# Side-chain swaps in a minibinder against a TonB C-terminal domain-containing protein

The target is a TonB C-terminal domain-containing protein from Gilvibacter.

Target sequence: MNRLFIVFLLACCSYITAQETTAVPFAILEQVPVYPGCKGDNLQLKACMSKSIQRFVNENFDLELVQNLGLPEGRHRLAAQFQISATGTIENVMIRGDYLQVNQELERVIKLIPNMQPGYQDGEAVAVNYSLPVLFAIAPDPDKKKKKRKKKNS

Starting binder sequence: MSILERIREKAEKLSKEEIEELADDAVDYALENGEFDYELFVMSPEEDPVESFVFALEEQGFSEEALEFVERKAEER

Modelled complex:
């Protein structure tokens, strides 16, 4: 009987310790992660990181693969959420979107983001939460534009 | 002042959600006017969603007419 109580007490201590490692939101971070090649003060590093991530995703996302999925024309909204760990690695990638194959492609690209120097809060390296809203858009087919013009005659 | 700077000034008064709606409007306009066959419009979240939006507009190479449309939509909000 006493052995079961000891096991429960140890499990409670583990839960309490895990709660203290919550990642810091990017918006309130004192020192942002340093993306490779970024230089300057914290404000410059912040802008450089954001622009570097935007450009990286634009350059590496396989639009041709996704366009060939036969998705409806128009815009499609995605959101990536991930952490830059206390060691500067990309972790805990989650994608929200309507199409699995598009979500998988964005996840692949996010996982390719190069390692960074970690962010800091109160002089300590911390995990940092990061959100990346993405619009994916498919233009109307020129043949569909011809069909629309025919309908106007009706 | 440049069109991008005018958009920045007007967007600074908007919420993050309203800026995301402007991004939707910009992409819809570009698609309807044949500026792109297909595109990825990425906004990187940072403390300044306005600057992220303006950077995305610049990187996509939107036409002057499209940027004027975005300015009007920002002003209407």

Every structure and effect described here comes from computational prediction of the interface, not from measurement.

## The binder's strand and the loop that follows it

The P45G variant is predicted to bind more tightly than the starting design. Binder Pro45 rests against target Tyr130 and Pro133, whereas Gly45 makes a backbone hydrogen bond with target Ser131, and binder Glu46 also gains a bond to that serine. Glycine's small size and flexibility probably let the loop settle alongside the target strand. This variant becomes the reference, the best design so far, on which new swaps are made and judged.

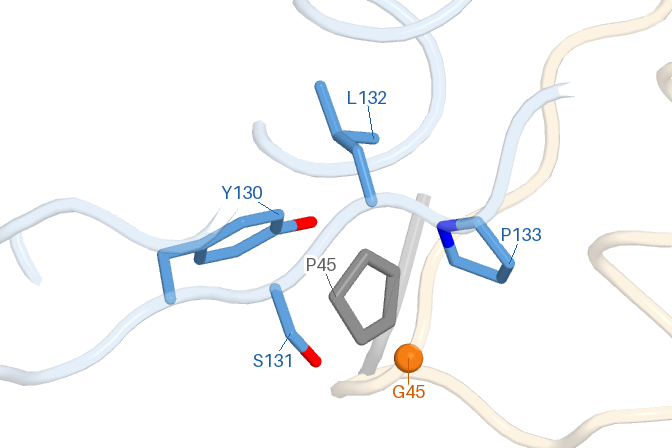
P45G is shown with the old side chain in gray, the new residue in orange, and target Tyr130, Ser131, Leu132 and Pro133 in blue. Dashes in these pictures mark polar contacts in a single prediction; the description keeps to bonds found in a majority of the models.

The modelled interaction between the target and the F41K/V42Y/A56H variant suffers greatly. In the reference, binder Phe41 lies against target Leu135, binder Val42 nestles among target residues including Val57, Leu132 and Val134, and binder Ala56 grazes target Gln54. The variant cannot be placed reliably on the target. Crowding by tyrosine is plausible, but no single swap can be blamed.

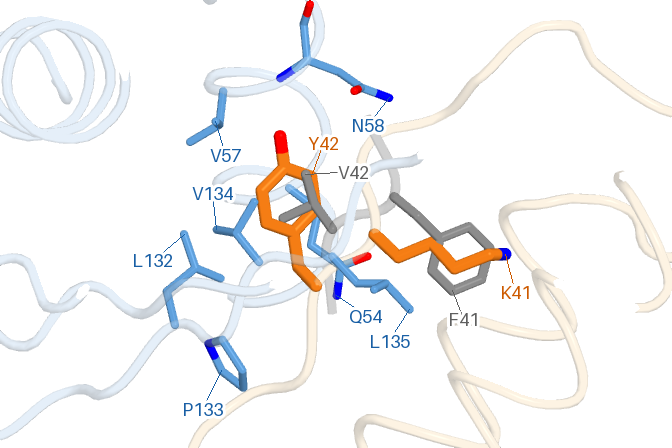
V42Y and F41K are shown with target Val57, Leu132, Val134 and Leu135.

Bearing the V42I swap, the binder is expected to bind less strongly. Ile42 keeps valine's neighbors and its backbone hydrogen bond to target Gln54, but binder Leu40 trades target Val57 and Val134 for Leu63. The extra carbon may nudge the strand out of a close fit, and Val42 stays.

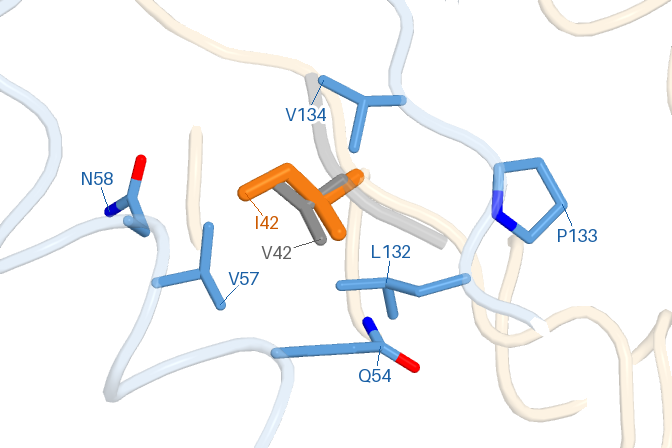
V42I is shown among target Gln54, Val57, Asn58, Leu132 and Val134.

## The flanking helices

Where V27D is made, predicted affinity falls sharply. Val27, on the binder's second helix, touches target Arg75 and Leu135, while the aspartate variant yields no dependable bound arrangement. Although an arginine is close, putting a charge against leucine probably costs more than a salt bridge could repay.

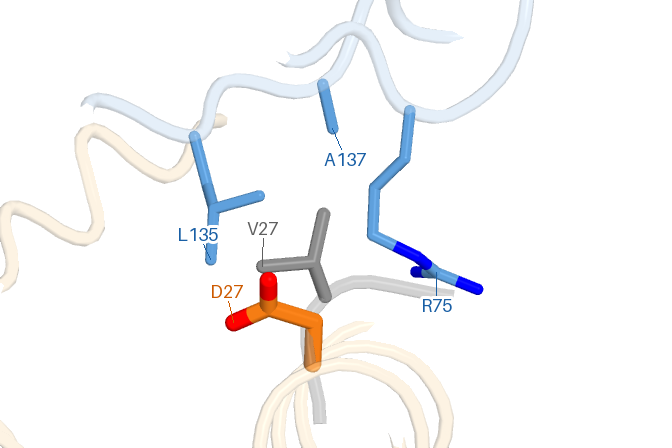
V27D is shown with target Arg75, Leu135 and Ala137.

The F55T variant is computed to bind less tightly than the reference. On the binder's third helix, both phenylalanine and threonine reach target Lys51 and Gln54, but threonine presumably covers less of their long side chains. Binder Val42 also loses touch with target Asn58, and binder Ser44 with target Gln54.

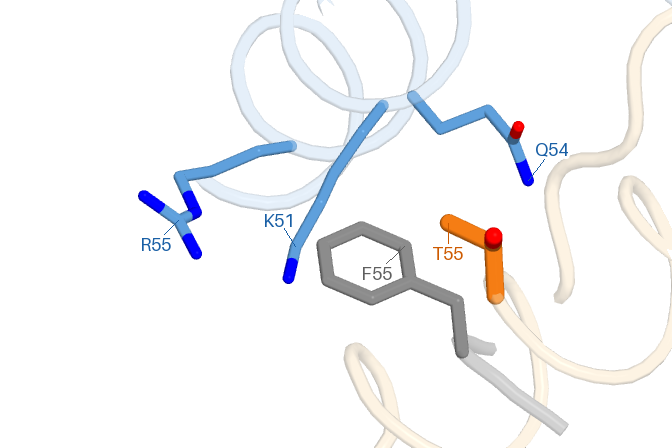
F55T is shown with target Lys51, Gln54 and Arg55.

## The strand and the loops at either end

The predicted interaction between the target and the E39I variant benefits. At this position on the binder's strand, both residues make the same backbone hydrogen bond with target Ala137. Elsewhere, binder Gln60 loses a hydrogen bond to target Asn58. The contacts do not explain the gain, though isoleucine's preference for strands may contribute. The reference now carries P45G/E39I.

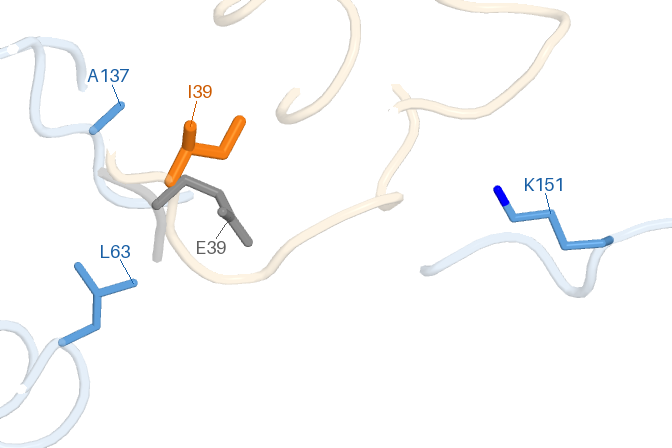
E39I is shown with target Leu63, Ala137 and Lys151.

Bearing G34D/D37W/E46L, the binder is predicted to bind far less strongly. In the loop before the strand, Asp34 gains a salt bridge to target Lys145, and Trp37 adds contact with target Pro142 and Lys145. In the loop after it, Leu46 loses glutamate's hydrogen bonds to target Ser131. The new contacts bring no net benefit, although this variant alone cannot apportion the loss.

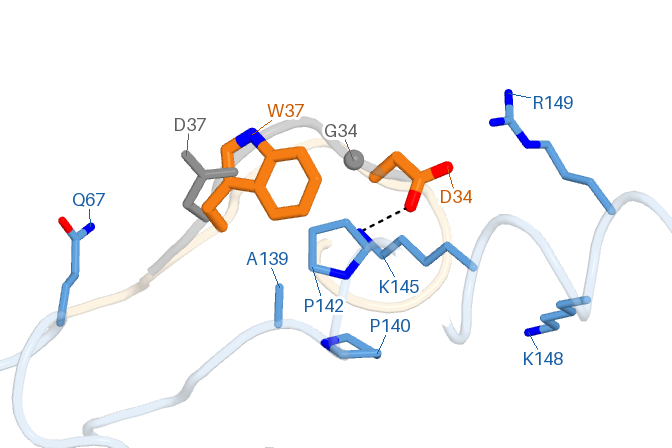
D37W and G34D are shown with target Ala139, Pro142, Lys145 and Arg149.

Where L40Y is made, computed affinity drops steeply. Binder Leu40 occupies a hydrophobic pocket lined by target Val57, Phe61, Val134 and Phe136. Tyrosine keeps the phenylalanines and reaches target Leu63 but loses the valines, suggesting that its long, flat, polar-tipped side chain fits the pocket poorly.

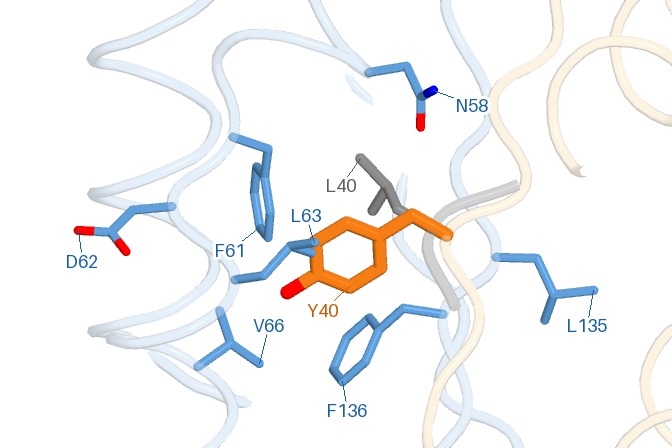
L40Y is shown with target Phe61, Leu63 and Phe136.

The E46L variant is expected to bind much less tightly than the reference. Binder Glu46 leans on target Phe26 and Tyr130 and hydrogen-bonds to the backbone and side chain of target Ser131. Leucine stays beside Tyr130 and Ser131, but it leaves Phe26 and cannot supply those bonds, which likely anchor the loop. This swap alone could therefore account for a large loss in G34D/D37W/E46L.

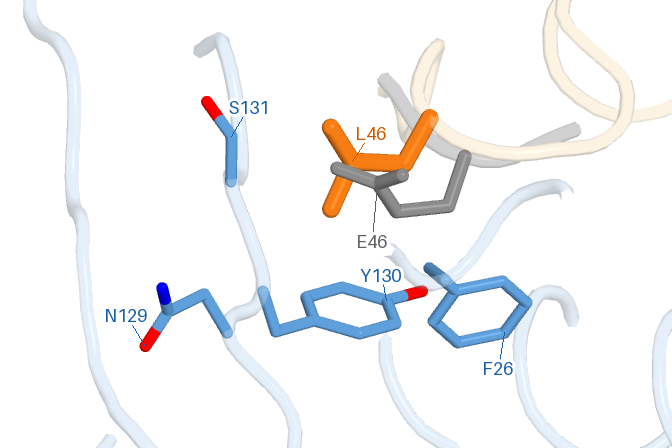
E46L is shown with target Phe26, Tyr130 and Ser131.

The modelled interaction between the target and the S44L variant suffers. Binder Ser44 touches target Gln54 and hydrogen-bonds to target Tyr130, whereas leucine only skims target Ser131, Leu132 and Pro133. The backbone bond from binder Gly45 to target Ser131 also disappears, so a small polar residue seems to help position the loop.

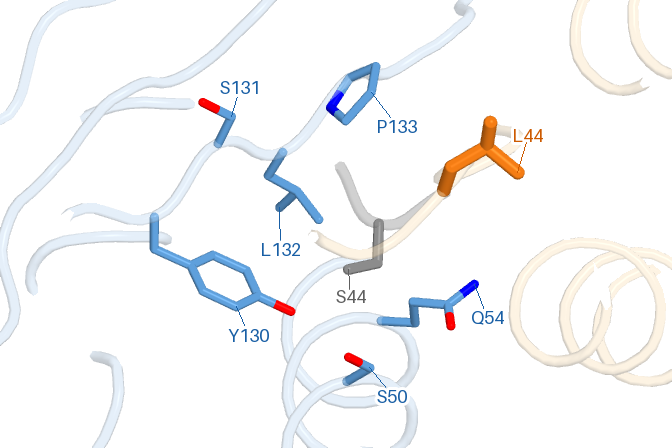
S44L is shown with target Gln54, Tyr130, Ser131 and Pro133.

Bearing A23L/F41Y/S52V, the binder is computed to bind far less strongly. Leu23 meets target Leu135 more fully than alanine does, and Tyr41 keeps phenylalanine's contacts with that residue. Val52, however, loses serine's backbone hydrogen bond to target Gln54, and binder Leu40 parts from target Phe136. These losses may matter, but the swaps' effects cannot be separated.

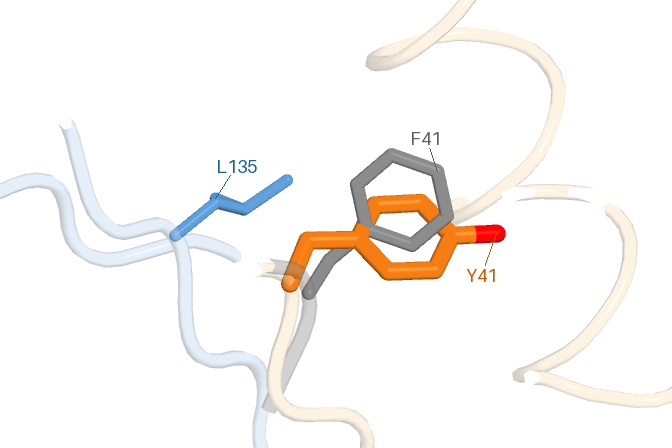
F41Y is shown beside target Leu135.

Where G45L is made, predicted affinity slips. Like the original proline, binder Leu45 rests on target Pro133 and lacks the backbone bond with target Ser131. Leucine has the amide hydrogen that proline lacks, so glycine's advantage probably depends on its size or backbone freedom.

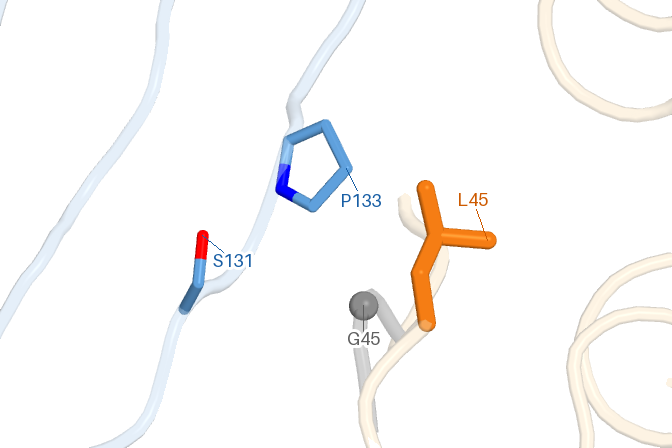
G45L is shown with target Ser131 and Pro133.

The M43Q variant is predicted to bind about as tightly as the reference. Either residue pairs its backbone with that of target Pro133, which may explain why the side chain matters little in this comparison. The reference keeps Met43.

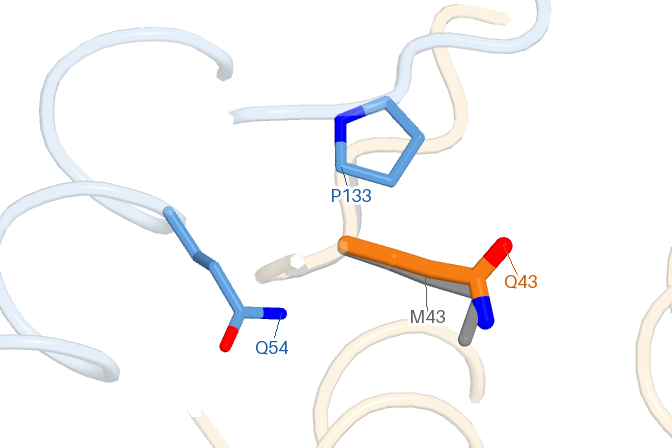
M43Q is shown with target Gln54 and Pro133.

## The helices together with the strand and loop

The computed interaction between the target and the A23V/G45M/F55T variant suffers badly. Binder Val23 remains at the fringe, and Thr55 still meets target Lys51 and Gln54. Met45 exchanges the backbone bond with target Ser131 for contact with target Pro133, while binder Glu46 loses a bond to that serine. The result fits the separate losses with F55T and G45L, though each swap's share is unknown.

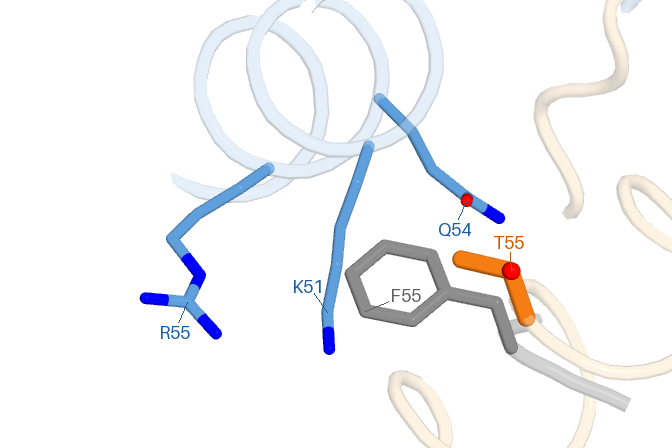
F55T appears beside target Lys51, Gln54 and Arg55.

Bearing D24Q/L40R/V42M, the binder is expected to bind much less strongly. Gln24 hydrogen-bonds to target Arg75 but gives up aspartate's salt bridges to target Arg75 and Arg77. Arg40 leaves most of the hydrophobic pocket and bonds to target Asn58, while Met42 loses target Gln54 and Leu132. Any of these changes could contribute.

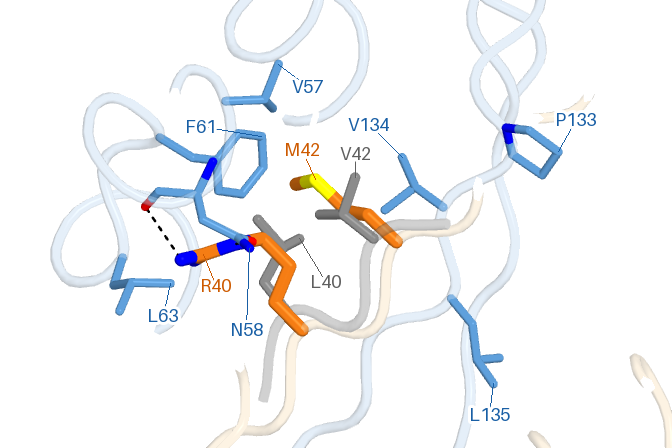
L40R and V42M are shown with target Val57, Asn58, Phe61 and Val134.

Where E20Q is made, modelled affinity is preserved. On the binder's second helix, glutamate and glutamine both merely brush target Arg77, so the charge appears to add little. The swap is not carried forward.

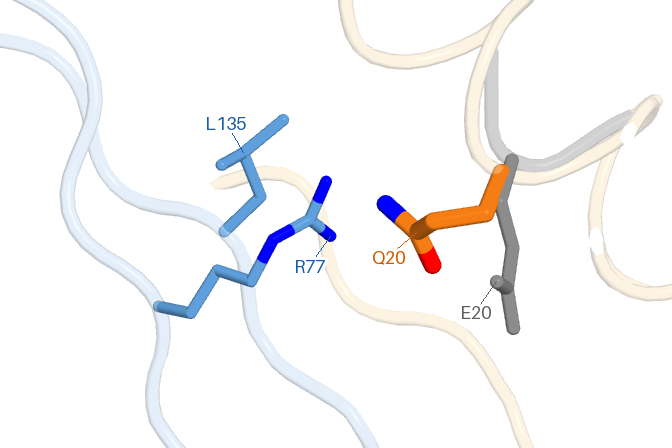
E20Q is shown with target Arg77 and Leu135.

The E20F/Q60N/R77M variant is predicted to bind more tightly than the reference. Binder Phe20 reaches target Pro133, a contact that glutamate lacks. Binder Asn60, like glutamine, only grazes target Asn58, and binder position 77 has no lasting contact before or after. An aromatic ring against proline is a plausible source of the gain, even as binder Val42 loses target Leu132, but no variant isolates it. All three swaps are kept.

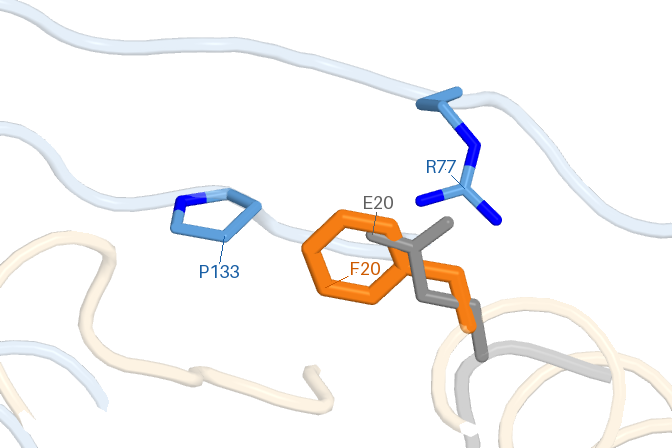
E20F is shown with target Arg77 and Pro133.

## The whole interface

The best design carries E20F/E39I/P45G/Q60N/R77M. It has a confidently modelled interface and is predicted to bind far more tightly than the start.

Final binder sequence: MSILERIREKAEKLSKEEIFELADDAVDYALENGEFDYILFVMSGEEDPVESFVFALEENGFSEEALEFVERKAEEM

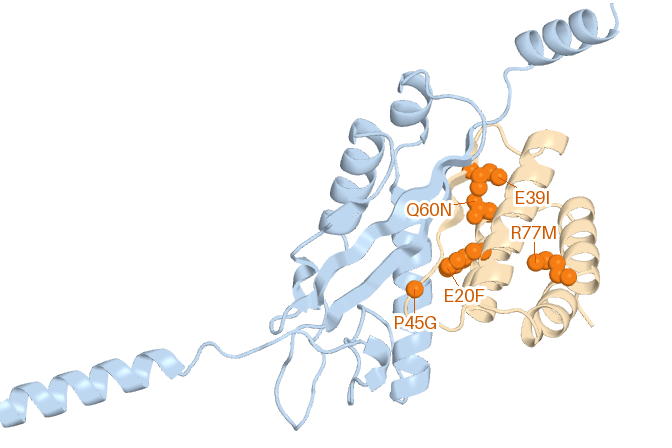
The final complex is shown with the target in pale blue, the binder in pale orange, and side chains that differ from the start as orange spheres.

The predictions favor a binder whose backbone pairs along the target from Ser131 to Ala139, with closely fitting aliphatic side chains at binder Leu40 and Val42. Isoleucine is preferred to glutamate at binder position 39. The following loop does best with small, polar Ser44, flexible Gly45 and hydrogen-bonding Glu46.

On the binder's helices, the predictions favor nonpolar Val27 and the broad ring of Phe55. An acidic Asp24 facing the target's arginines and an aromatic Phe20 also look useful, though their support comes from combined swaps. Glutamine is tolerated in place of binder Met43 or Glu20. The binder changes to avoid are added bulk at positions 40, 42, 44 and 45, a negative charge at 27, a small side chain at 55, and the loss of hydrogen-bonding groups at 44 and 46.